The target is the C-terminal, cobalamin-binding subunit of a bacterial methylmalonyl-CoA mutase, possibly one domain of the full sequence.

Target sequence: MVMKSSRRIPRVLIAKIGLDGHNRGAQVVAYGLRDAGMEVIYTGIRQIAAGVAKTAVEEDVDVIGVSSMVGAHLAVLKRLKRELEALHAADIPVMMGGIIPEEDYDELRELGAGAIFPPGSEVKNIVQYILGVTNGIMDSGSSGNLVRQ

The binder is an antibody Fv with a heavy chain (HC) and a light chain (LC), each numbered sequentially from its first residue.

Starting design: VH: EVQLQESGPSLVKPSQTLSLTCSVTGDSITKYDWSWIRKFPGNKLEYMGYIGDDGSTNYHPSLKSRISITRDTSKNQYYLQLNSVTTEDTATYYCASASGLVWGAGTTVTVSS VL: DIVLTQSPATLSVTPGDSVSLSCRASQSVDEFFHWYQQKSHESPRLLIKYADESASGIPSRFSGSGSGTDFTLSINSVETEDFGMYFCQQLSVKISTFGGGTKLEIK

Predicted starting complex, target first:
């Protein structure tokens, strides 16, 4: 006999690592995930990987979304994964965002990127990824309205 | 491809304001962060500061009281102002992306009476 | 400020030698670290980005290694066009800084 599982609201950490202040896409994603009923922790820009990993563990997040200084995506993912391993949290999925050359996608996936979302990615696709890796269910009644303001 | 070009005076008198322009082509300046860097006689490089894609600024602490970095997104340009210059400000000035991936050609500025 | 200390200050070599240039940071900069070559009257030329990634069009004889505080630029079989200044740069979340440079000169 299977008990009906309790619904789980995904907790998502959104951060930008490095010097680059490229903030607009991350804010749009954070707002869109909140509108979809997720709990979002937005740490802002100019973070370091160790701080992002620490916050992810302390807040018990289900998914980390990170973007970085242009061209730093490989270095940032390598460092973030190492920091998560040091905190026994390497199982937390990491999705990468931002301007990333397609030639680097395979290497990012080999480094452990769970998903890659270029600029302009629809928030509904990001929501679908998060729900898939977390087995999470958004709050009832909100799921069709992701793209509303 | 993104290209950067510095322009401005080559000679500035002590106590005046140094004003330089960086013209950016190939992409919008609102996509990236943009820096000013200078190279002194004797080959020392100094990162002067940058302006972020949101217009926020960060300056080297030693310059904080007299530096200003601004931009005009309609012209796709960003600017350096350095107030109260002395002969110690004689250098080659570069604009560059804040990531260090793209640099301008540089412009030499001499501060002399 | 994060201080970058480059060593040696000057390196005199014969073409064909293999050399290593060192840069040490006063605190960790993770992998946010570049190597540049600069010849007289030119802009800095990016050689190695993010500690160990070759920049576009850079000959394979240039390689970078290290992370955190200790970084190395290696040049395998120096060619005559390689003589000039080499600078390291950190680009962590702090104001960026450069090393004092290493001059690579012909013996």
């Amino acid at each position: 006999m299977v008990m009906k599982s309790s619904r789980r609201i995904p907790r998502v950490l959104i951060a930008k690592i490095g010097l680059d202040g490229h903030n607009r896409g991350a804010q749009v994603v954070a707002y869109g995930l909140r509108d979809a009923g997720m709990e979002v922790i937005y740490t802002g820009i100019r973070q370091i990987a160790a701080g992002v990993a620490k916050t992810a563990v302390e807040e018990d997040v289900d998914v980390i979304g990170v973007s970085s200084m242009v061209g730093a995506h490989l270095a940032v993912l390598k460092r973030l994964k190492r920091e998560l391993e040091a905190l026994h949290a390497a199982d937390i999925p990491v999705m990468m965002g931002g301007i990333i050359p397609e030639e680097d996608y395979d290497e990012l996936r080999e480094l452990g990127a769970g998903a890659i979302f270029p600029p302009g990615s629809e928030v509904k696709n990001i929501v679908q990824y998060i729900l898939g890796v977390t087995n999470g269910i958004m709050d009832s009644g909100s799921s069709g309205n992701l793209v509303r303001q | 491809e993104v290209q950067l070009q510095e322009s401005g005076p080559s000679l500035v008198k002590p106590s005046q304001t140094l004003s330089l322009t960086c013209s950016v082509t190939g992409d919008s300046i609102t996509k990236y962060d943009w820096s000013w860097i200078r190279k002194f006689p004797g080959n020392k490089l100094e990162y002067m500061g940058y302006i972020g894609d949101d217009g926020s600024t960060n300056y080297h602490p030693s310059l904080k009281s007299r530096i200003s970095i601004t931009r005009d997104t309609s012209k796709n340009q960003y600017y350096l102002q350095l107030n109260s210059v002395t002969t110690e400000d004689t250098a080659t000035y570069y604009c560059a992306s804040a990531s260090g991936l793209v640099w301008g050609a540089g412009t030499t500025v001499t501060v002399s009476s | 400020d994060i201080v970058l200390t480059q060593s040696p200050a000057t390196l005199s070599v014969t073409p064909g030698d293999s050399v290593s240039l060192s840069c040490r940071a006063s605190q960790s900069v993770d992998e946010f670290f570049h190597w540049y070559q600069q010849k007289s009257h030119e802009s800095p030329r990016l050689l190695i980005k993010y500690a160990d990634e070759s920049a576009s069009g850079i000959p394979s004889r240039f390689s970078g290694s290290g992370s955190g505080t200790d970084f190395t630029l290696s040049i395998n079989s120096v060619e005559t066009e390689d003589f000039g200044m080499y600078f390291c740069q950190q680009l962590s979340v702090k104001i960026s800084t450069f090393g004092g440079g290493t001059k690579l000169e012909i013996k």

Structures and outcomes alike are computed, not measured: each verdict on binding rests on how a model rates the predicted interface.

The heavy chain sits over the target's loop from Leu19 to Arg24. HC Asp33 bonds to the backbone of Gly21 despite nearby Asp20, HC Tyr50 reaches Leu19 and Arg46, and HC Asp53 lies against His22. The light chain covers a neighboring helix, where LC Asp30, Glu31 and Asp52 pair with Arg79, Arg82 and Lys78. Between these regions, LC Phe32 and Tyr50 fill a greasy patch around Ala72. This is the first working design.

## Candidate 1: LC E31N

The swap is E31N in the first light-chain loop, where Glu31 forms a salt bridge with the target's Arg82. The candidate underperforms the working design in silico, so Glu31 stays. The model finds no reliable placement for Asn31. A likely reason is charge: neutral Asn cannot form a salt bridge with Arg82.

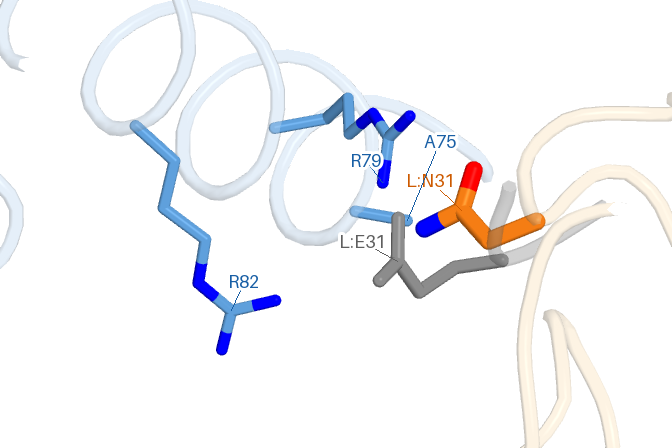
Close-up of LC E31N, with the old side chain gray, the new one orange and the target's Ala75, Arg79 and Arg82 blue. Only one of the repeated predictions is pictured each time, with dashes for its possible hydrogen bonds; the discussion ignores those that don't recur across predictions.

## Candidate 2: HC D33S with LC D30R

Two swaps come together. HC Asp33 hydrogen-bonds to the backbone of target Gly21, close to like-charged Asp20; LC Asp30 packs against Arg79 and forms a salt bridge with it. With D33S and D30R, predicted affinity decreases, and the working design stands. Neither new residue is placed reliably. Arg30 would probably repel Arg79, but the pair cannot be separated.

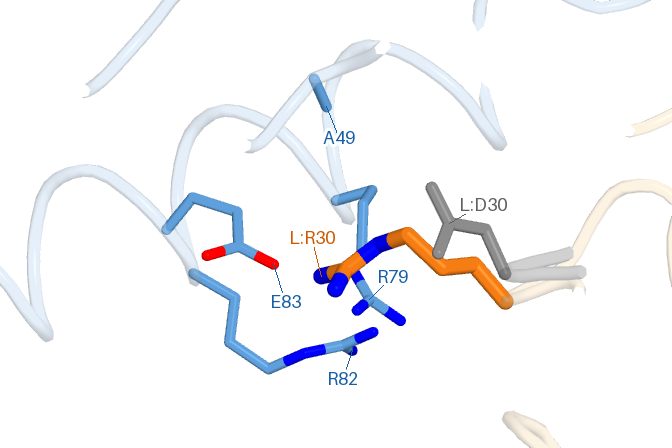
Close-up of LC D30R laid onto the earlier design's pose, with target residues Ala49, Arg79, Arg82 and Glu83.

## Candidate 3: HC S99E with LC Y50W

HC Ser99 packs on the target's Met69. LC Tyr50 bonds to the backbone of Val70 and lies against Gly71, Ala72 and Ala75. The swaps are S99E and Y50W. Together they underperform in silico and are dropped. Both new side chains lack a trustworthy pose. Charged Glu99 may suit greasy Met69 poorly, though Y50W could equally be to blame.

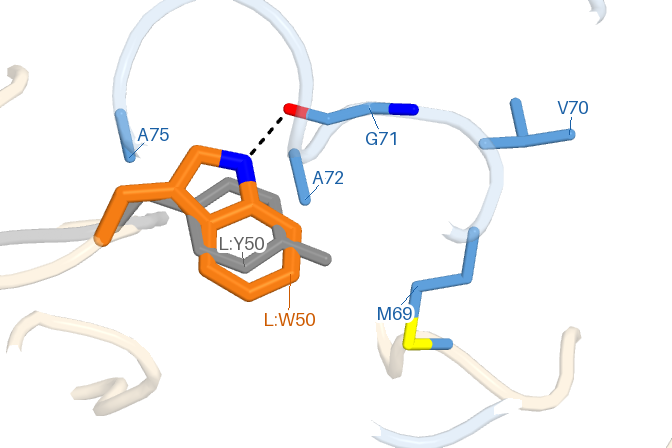
Close-up of LC Y50W, with target residues Met69, Val70, Gly71, Ala72 and Ala75.

## Candidate 4: HC D54E with LC K94L

HC Asp54, in the second heavy-chain loop, has no steady contact with the target, and LC Lys94 only grazes Leu19. The swaps are D54E and K94L. This candidate outperforms in silico and becomes the working design. Glu54 now forms a salt bridge with target Arg24, while Leu94 still only grazes Leu19. Glu's longer reach toward Arg24 may help, but the swaps are untested apart.

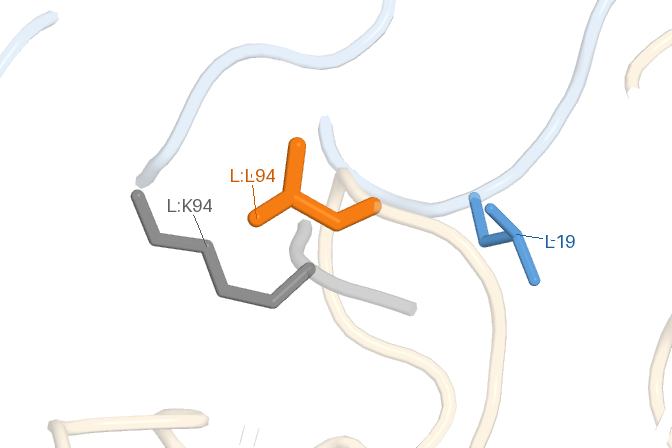
Close-up of LC K94L beside the target's Leu19.

## Candidate 5: HC D53I

In the working design, HC Asp53 packs on the target's His22, and its side chain bonds to the backbone of Asn23 and Arg24. D53I replaces it with a greasy residue. Predicted affinity decreases sharply, and Asp53 is kept. Ile53 has no dependable pose; its side chain cannot hydrogen-bond, which probably costs the hold on that loop.

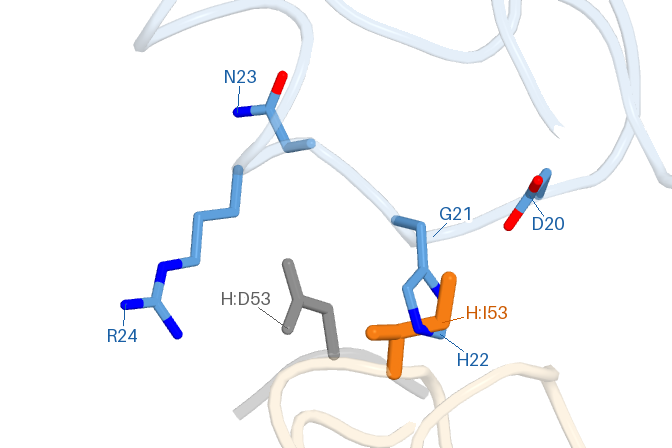
Close-up of HC D53I laid onto the earlier design's pose, with target residues Asp20, Gly21, His22, Asn23 and Arg24.

## Candidate 6: HC T30D

HC Thr30 touches the target through its own backbone, which hydrogen-bonds to His22. The swap is T30D. Predicted affinity is essentially unchanged, and the working design keeps Thr30. Asp30 makes the same backbone bond, which plausibly explains the small effect: that contact does not use the side chain.

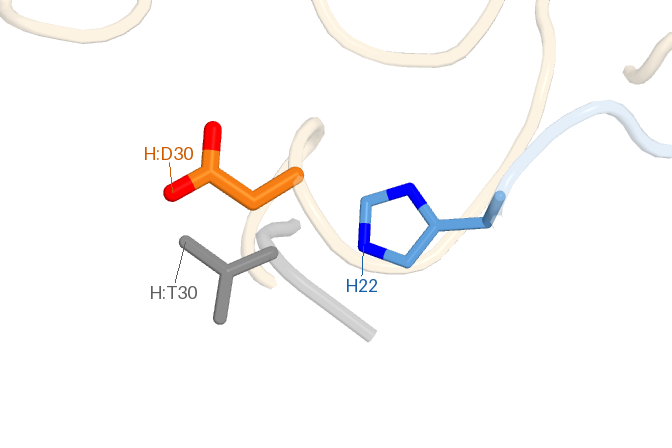
Close-up of HC T30D beside the target's His22.

## Candidate 7: HC Y50V with HC D53T

Both swaps fall in the second heavy-chain loop. Tyr50 packs on the target's Leu19 and hydrogen-bonds to Arg46; Asp53 packs on His22 and bonds to the backbone of Asn23 and Arg24. Y50V and D53T together underperform in silico, so neither is carried forward. Val50 loses steady contact, and Thr53 keeps only the packing on His22. The lost polar contacts probably matter, without showing which swap costs more.

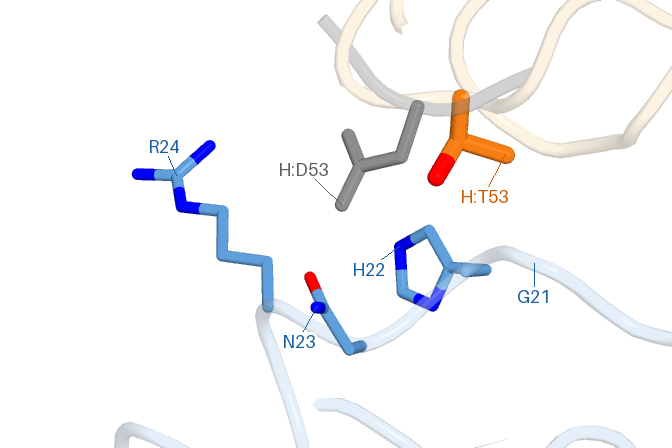
Close-up of HC D53T, with target residues Gly21, His22, Asn23 and Arg24.

## Candidate 8: LC F32W with LC E53M

LC Phe32 is buried among the target's Ile17, Gly18, Met69, Ala72 and Val76, while LC Glu53 skims Gly71, Leu74 and Ala75. The swaps are F32W and E53M. The pair falls far behind the working design in silico and is rejected. Neither new residue settles into a credible pose. Trp is bulkier than Phe and may not fit the patch, but E53M may contribute.

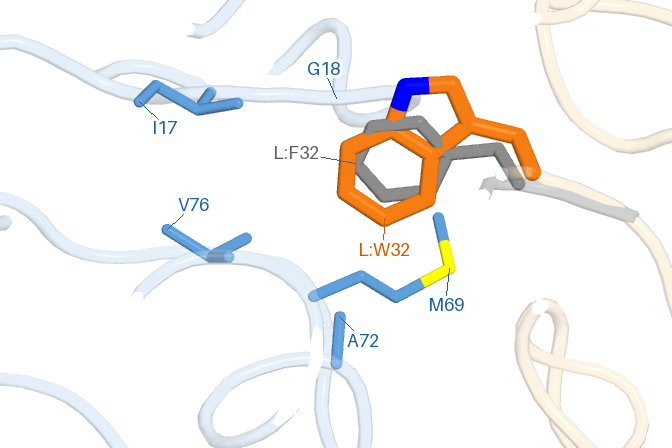
Close-up of LC F32W, with target residues Ile17, Gly18, Met69, Ala72 and Val76.

## Candidate 9: HC Y50R with LC V93Q

HC Tyr50 still packs on target Leu19 and bonds to Arg46; LC Val93 makes only glancing contact with Leu19. The swaps are Y50R and V93Q. Predicted affinity increases, and both enter the working design. The side chain of Arg50 now bonds to the backbone of Leu19, while Gln93 remains marginal. The new polar bond may compensate for the lost Tyr contacts, though neither swap is tested alone.

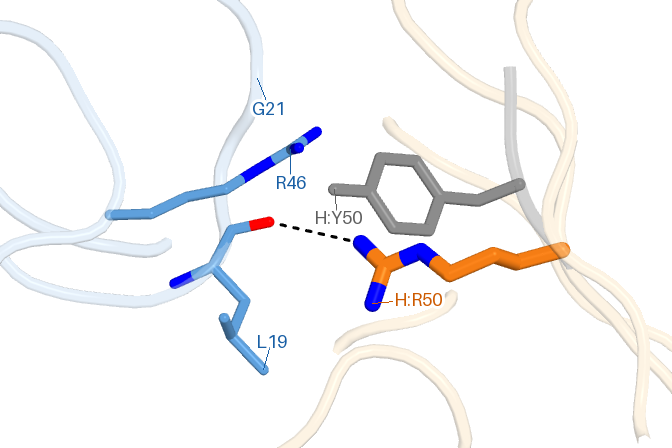
Close-up of HC Y50R, with target residues Leu19, Gly21 and Arg46.

## Candidate 10: HC R50H

This swap, R50H, tests the newly installed HC Arg50, whose side chain bonds to the backbone of target Leu19. The candidate underperforms in silico, and Arg50 remains. His50 makes no steady contact with the target. His is shorter than Arg, so it probably cannot reach as far.

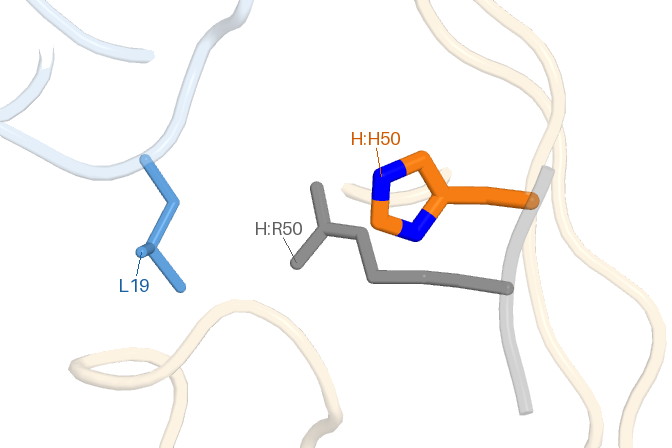
Close-up of HC R50H beside the target's Leu19.

## Candidate 11: LC E53D

LC Glu53 now packs on the target's Leu74. E53D keeps the charge but shortens the side chain. Predicted affinity decreases, leaving the working design unchanged. Asp53 only brushes Leu74, and the lost length is the likely reason.

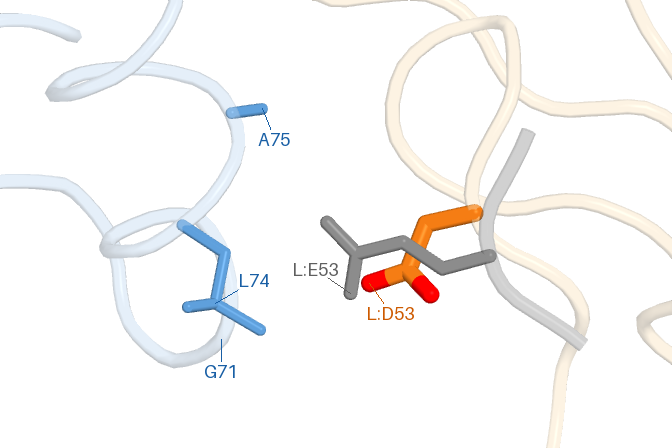
Close-up of LC E53D, with target residues Gly71, Leu74 and Ala75.

## Candidate 12: LC S92I with LC I95P

Both swaps are in the third light-chain loop. Ser92 lightly touches target Leu19, and Ile95 has no steady contact. S92I and I95P together outperform in silico and are carried forward. Ile92 packs on the target's Ile48, while Pro95 still touches nothing steadily. The greasy Ile92–Ile48 contact is a plausible source of the gain, but a contribution from Pro95 cannot be excluded.

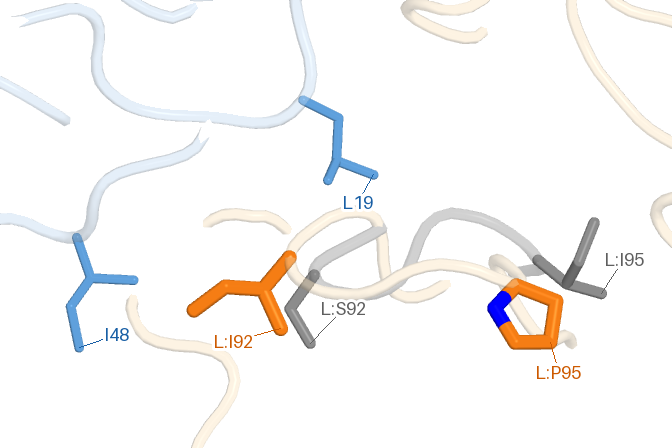
Close-up of LC S92I and I95P, with target residues Leu19 and Ile48.

## Candidate 13: HC D53L with LC L91Y

HC Asp53 again packs on target His22 and bonds to the backbone of Asn23 and Arg24; LC Leu91 packs on Met69. The swaps are D53L and L91Y. Predicted affinity drops heavily, and the working design is retained. Neither new side chain has a reliable pose. Like Ile before it, Leu53 cannot replace Asp's hydrogen bonds, though L91Y may share the blame.

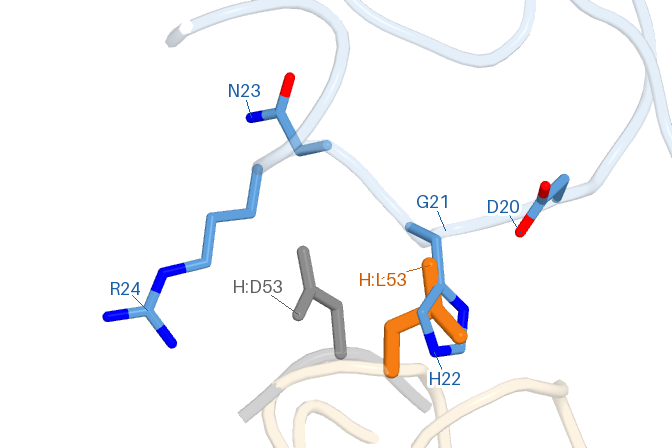
Close-up of HC D53L laid onto the earlier design's pose, with target residues Asp20, Gly21, His22, Asn23 and Arg24.

## Candidate 14: LC L91I with LC L94P

LC Leu91 packs on the target's Met69 and LC Leu94 on Leu19. The swaps are L91I and L94P. The candidate underperforms by a wide margin in silico and is set aside. Yet Ile91 still packs on Met69 and gains a backbone bond to Leu19, and Pro94 touches both Leu19 and Arg46. These direct contacts do not explain the fall.

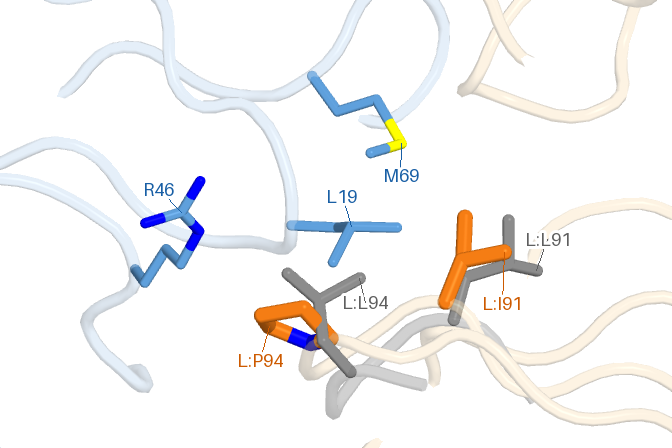
Close-up of LC L91I and L94P, with target residues Leu19, Arg46 and Met69.

## Candidate 15: HC D33E with LC Y50W

HC Asp33 bonds to His22 and to the backbone of Gly21, near Asp20. LC Tyr50 bonds to the backbone of Val70 and packs on Met69, Gly71 and Ala72. The swaps are D33E and Y50W. Predicted affinity falls far below the working design's, so both are refused. Glu33 loses the His22 bond, and Trp50 bonds to the backbone of Gly71 instead of Val70. The added bulk may disturb this close-packed region, but the swaps remain entangled.

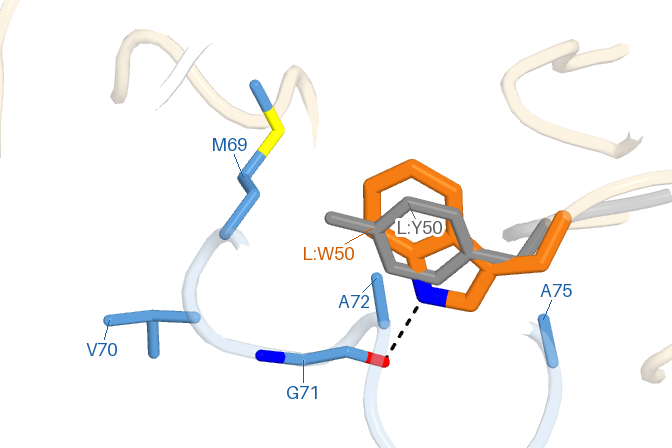
Close-up of LC Y50W, with target residues Met69, Val70, Gly71, Ala72 and Ala75.

## Candidate 16: HC A98L

HC Ala98, in the third heavy-chain loop, has no steady contact with the target. The swap is A98L. This candidate outperforms in silico and becomes the working design. Leu98 packs on target Leu19, even as Arg50 loses its contacts with Leu19 and Asp53 its bond to Asn23. The larger greasy side chain probably repays those losses.

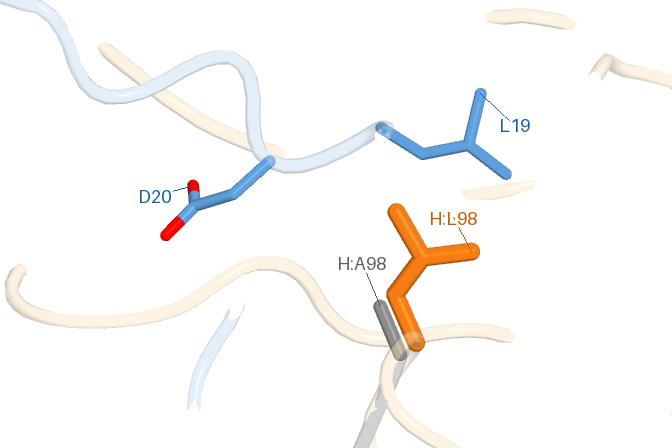
Close-up of HC A98L, with target residues Leu19 and Asp20.

## The final design

The last working design is the overall best, and its predicted affinity is far above the starting design's. It carries HC Y50R, D54E and A98L, and LC S92I, V93Q, K94L and I95P.

Final design: VH: EVQLQESGPSLVKPSQTLSLTCSVTGDSITKYDWSWIRKFPGNKLEYMGRIGDEGSTNYHPSLKSRISITRDTSKNQYYLQLNSVTTEDTATYYCASLSGLVWGAGTTVTVSS VL: DIVLTQSPATLSVTPGDSVSLSCRASQSVDEFFHWYQQKSHESPRLLIKYADESASGIPSRFSGSGSGTDFTLSINSVETEDFGMYFCQQLIQLPSTFGGGTKLEIK

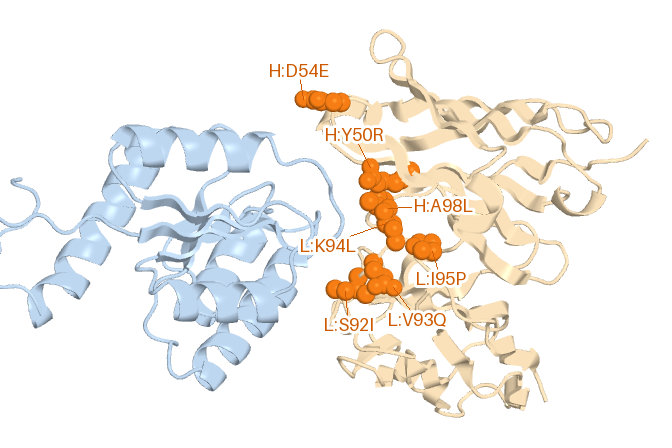
The whole final complex, with the target pale blue, the binder pale orange and the side chains that differ from the start shown as orange spheres.

## What this target wants from a binder

The predictions favor acidic light-chain residues facing the target's basic helix. Glu31 is the clearest case, since losing its charge alone lowers predicted affinity; Asp30 fits the pattern, though its replacement was tested only alongside another swap. At LC 53, Glu is favored over the shorter Asp.

On the loop around His22, HC Asp53 is the position to protect. Ile alone is strongly disfavored, and Leu and Thr also appear in losing pairs. HC Asp33 is best left alone too, with less certainty, because both of its replacements came with partners.

Around Leu19 and Ile48, greasy side chains look useful: HC Leu98 on its own, LC Ile92 with the caveat of its partner. At HC 50, Arg is favored over His, although its contacts shift as the design changes.

In the patch around Ala72, the predictions favor keeping LC Phe32 and Tyr50. Trp appears only in losing pairs at both positions, so extra bulk there is a risk rather than a proven fault. Changes at LC Leu91 deserve similar caution.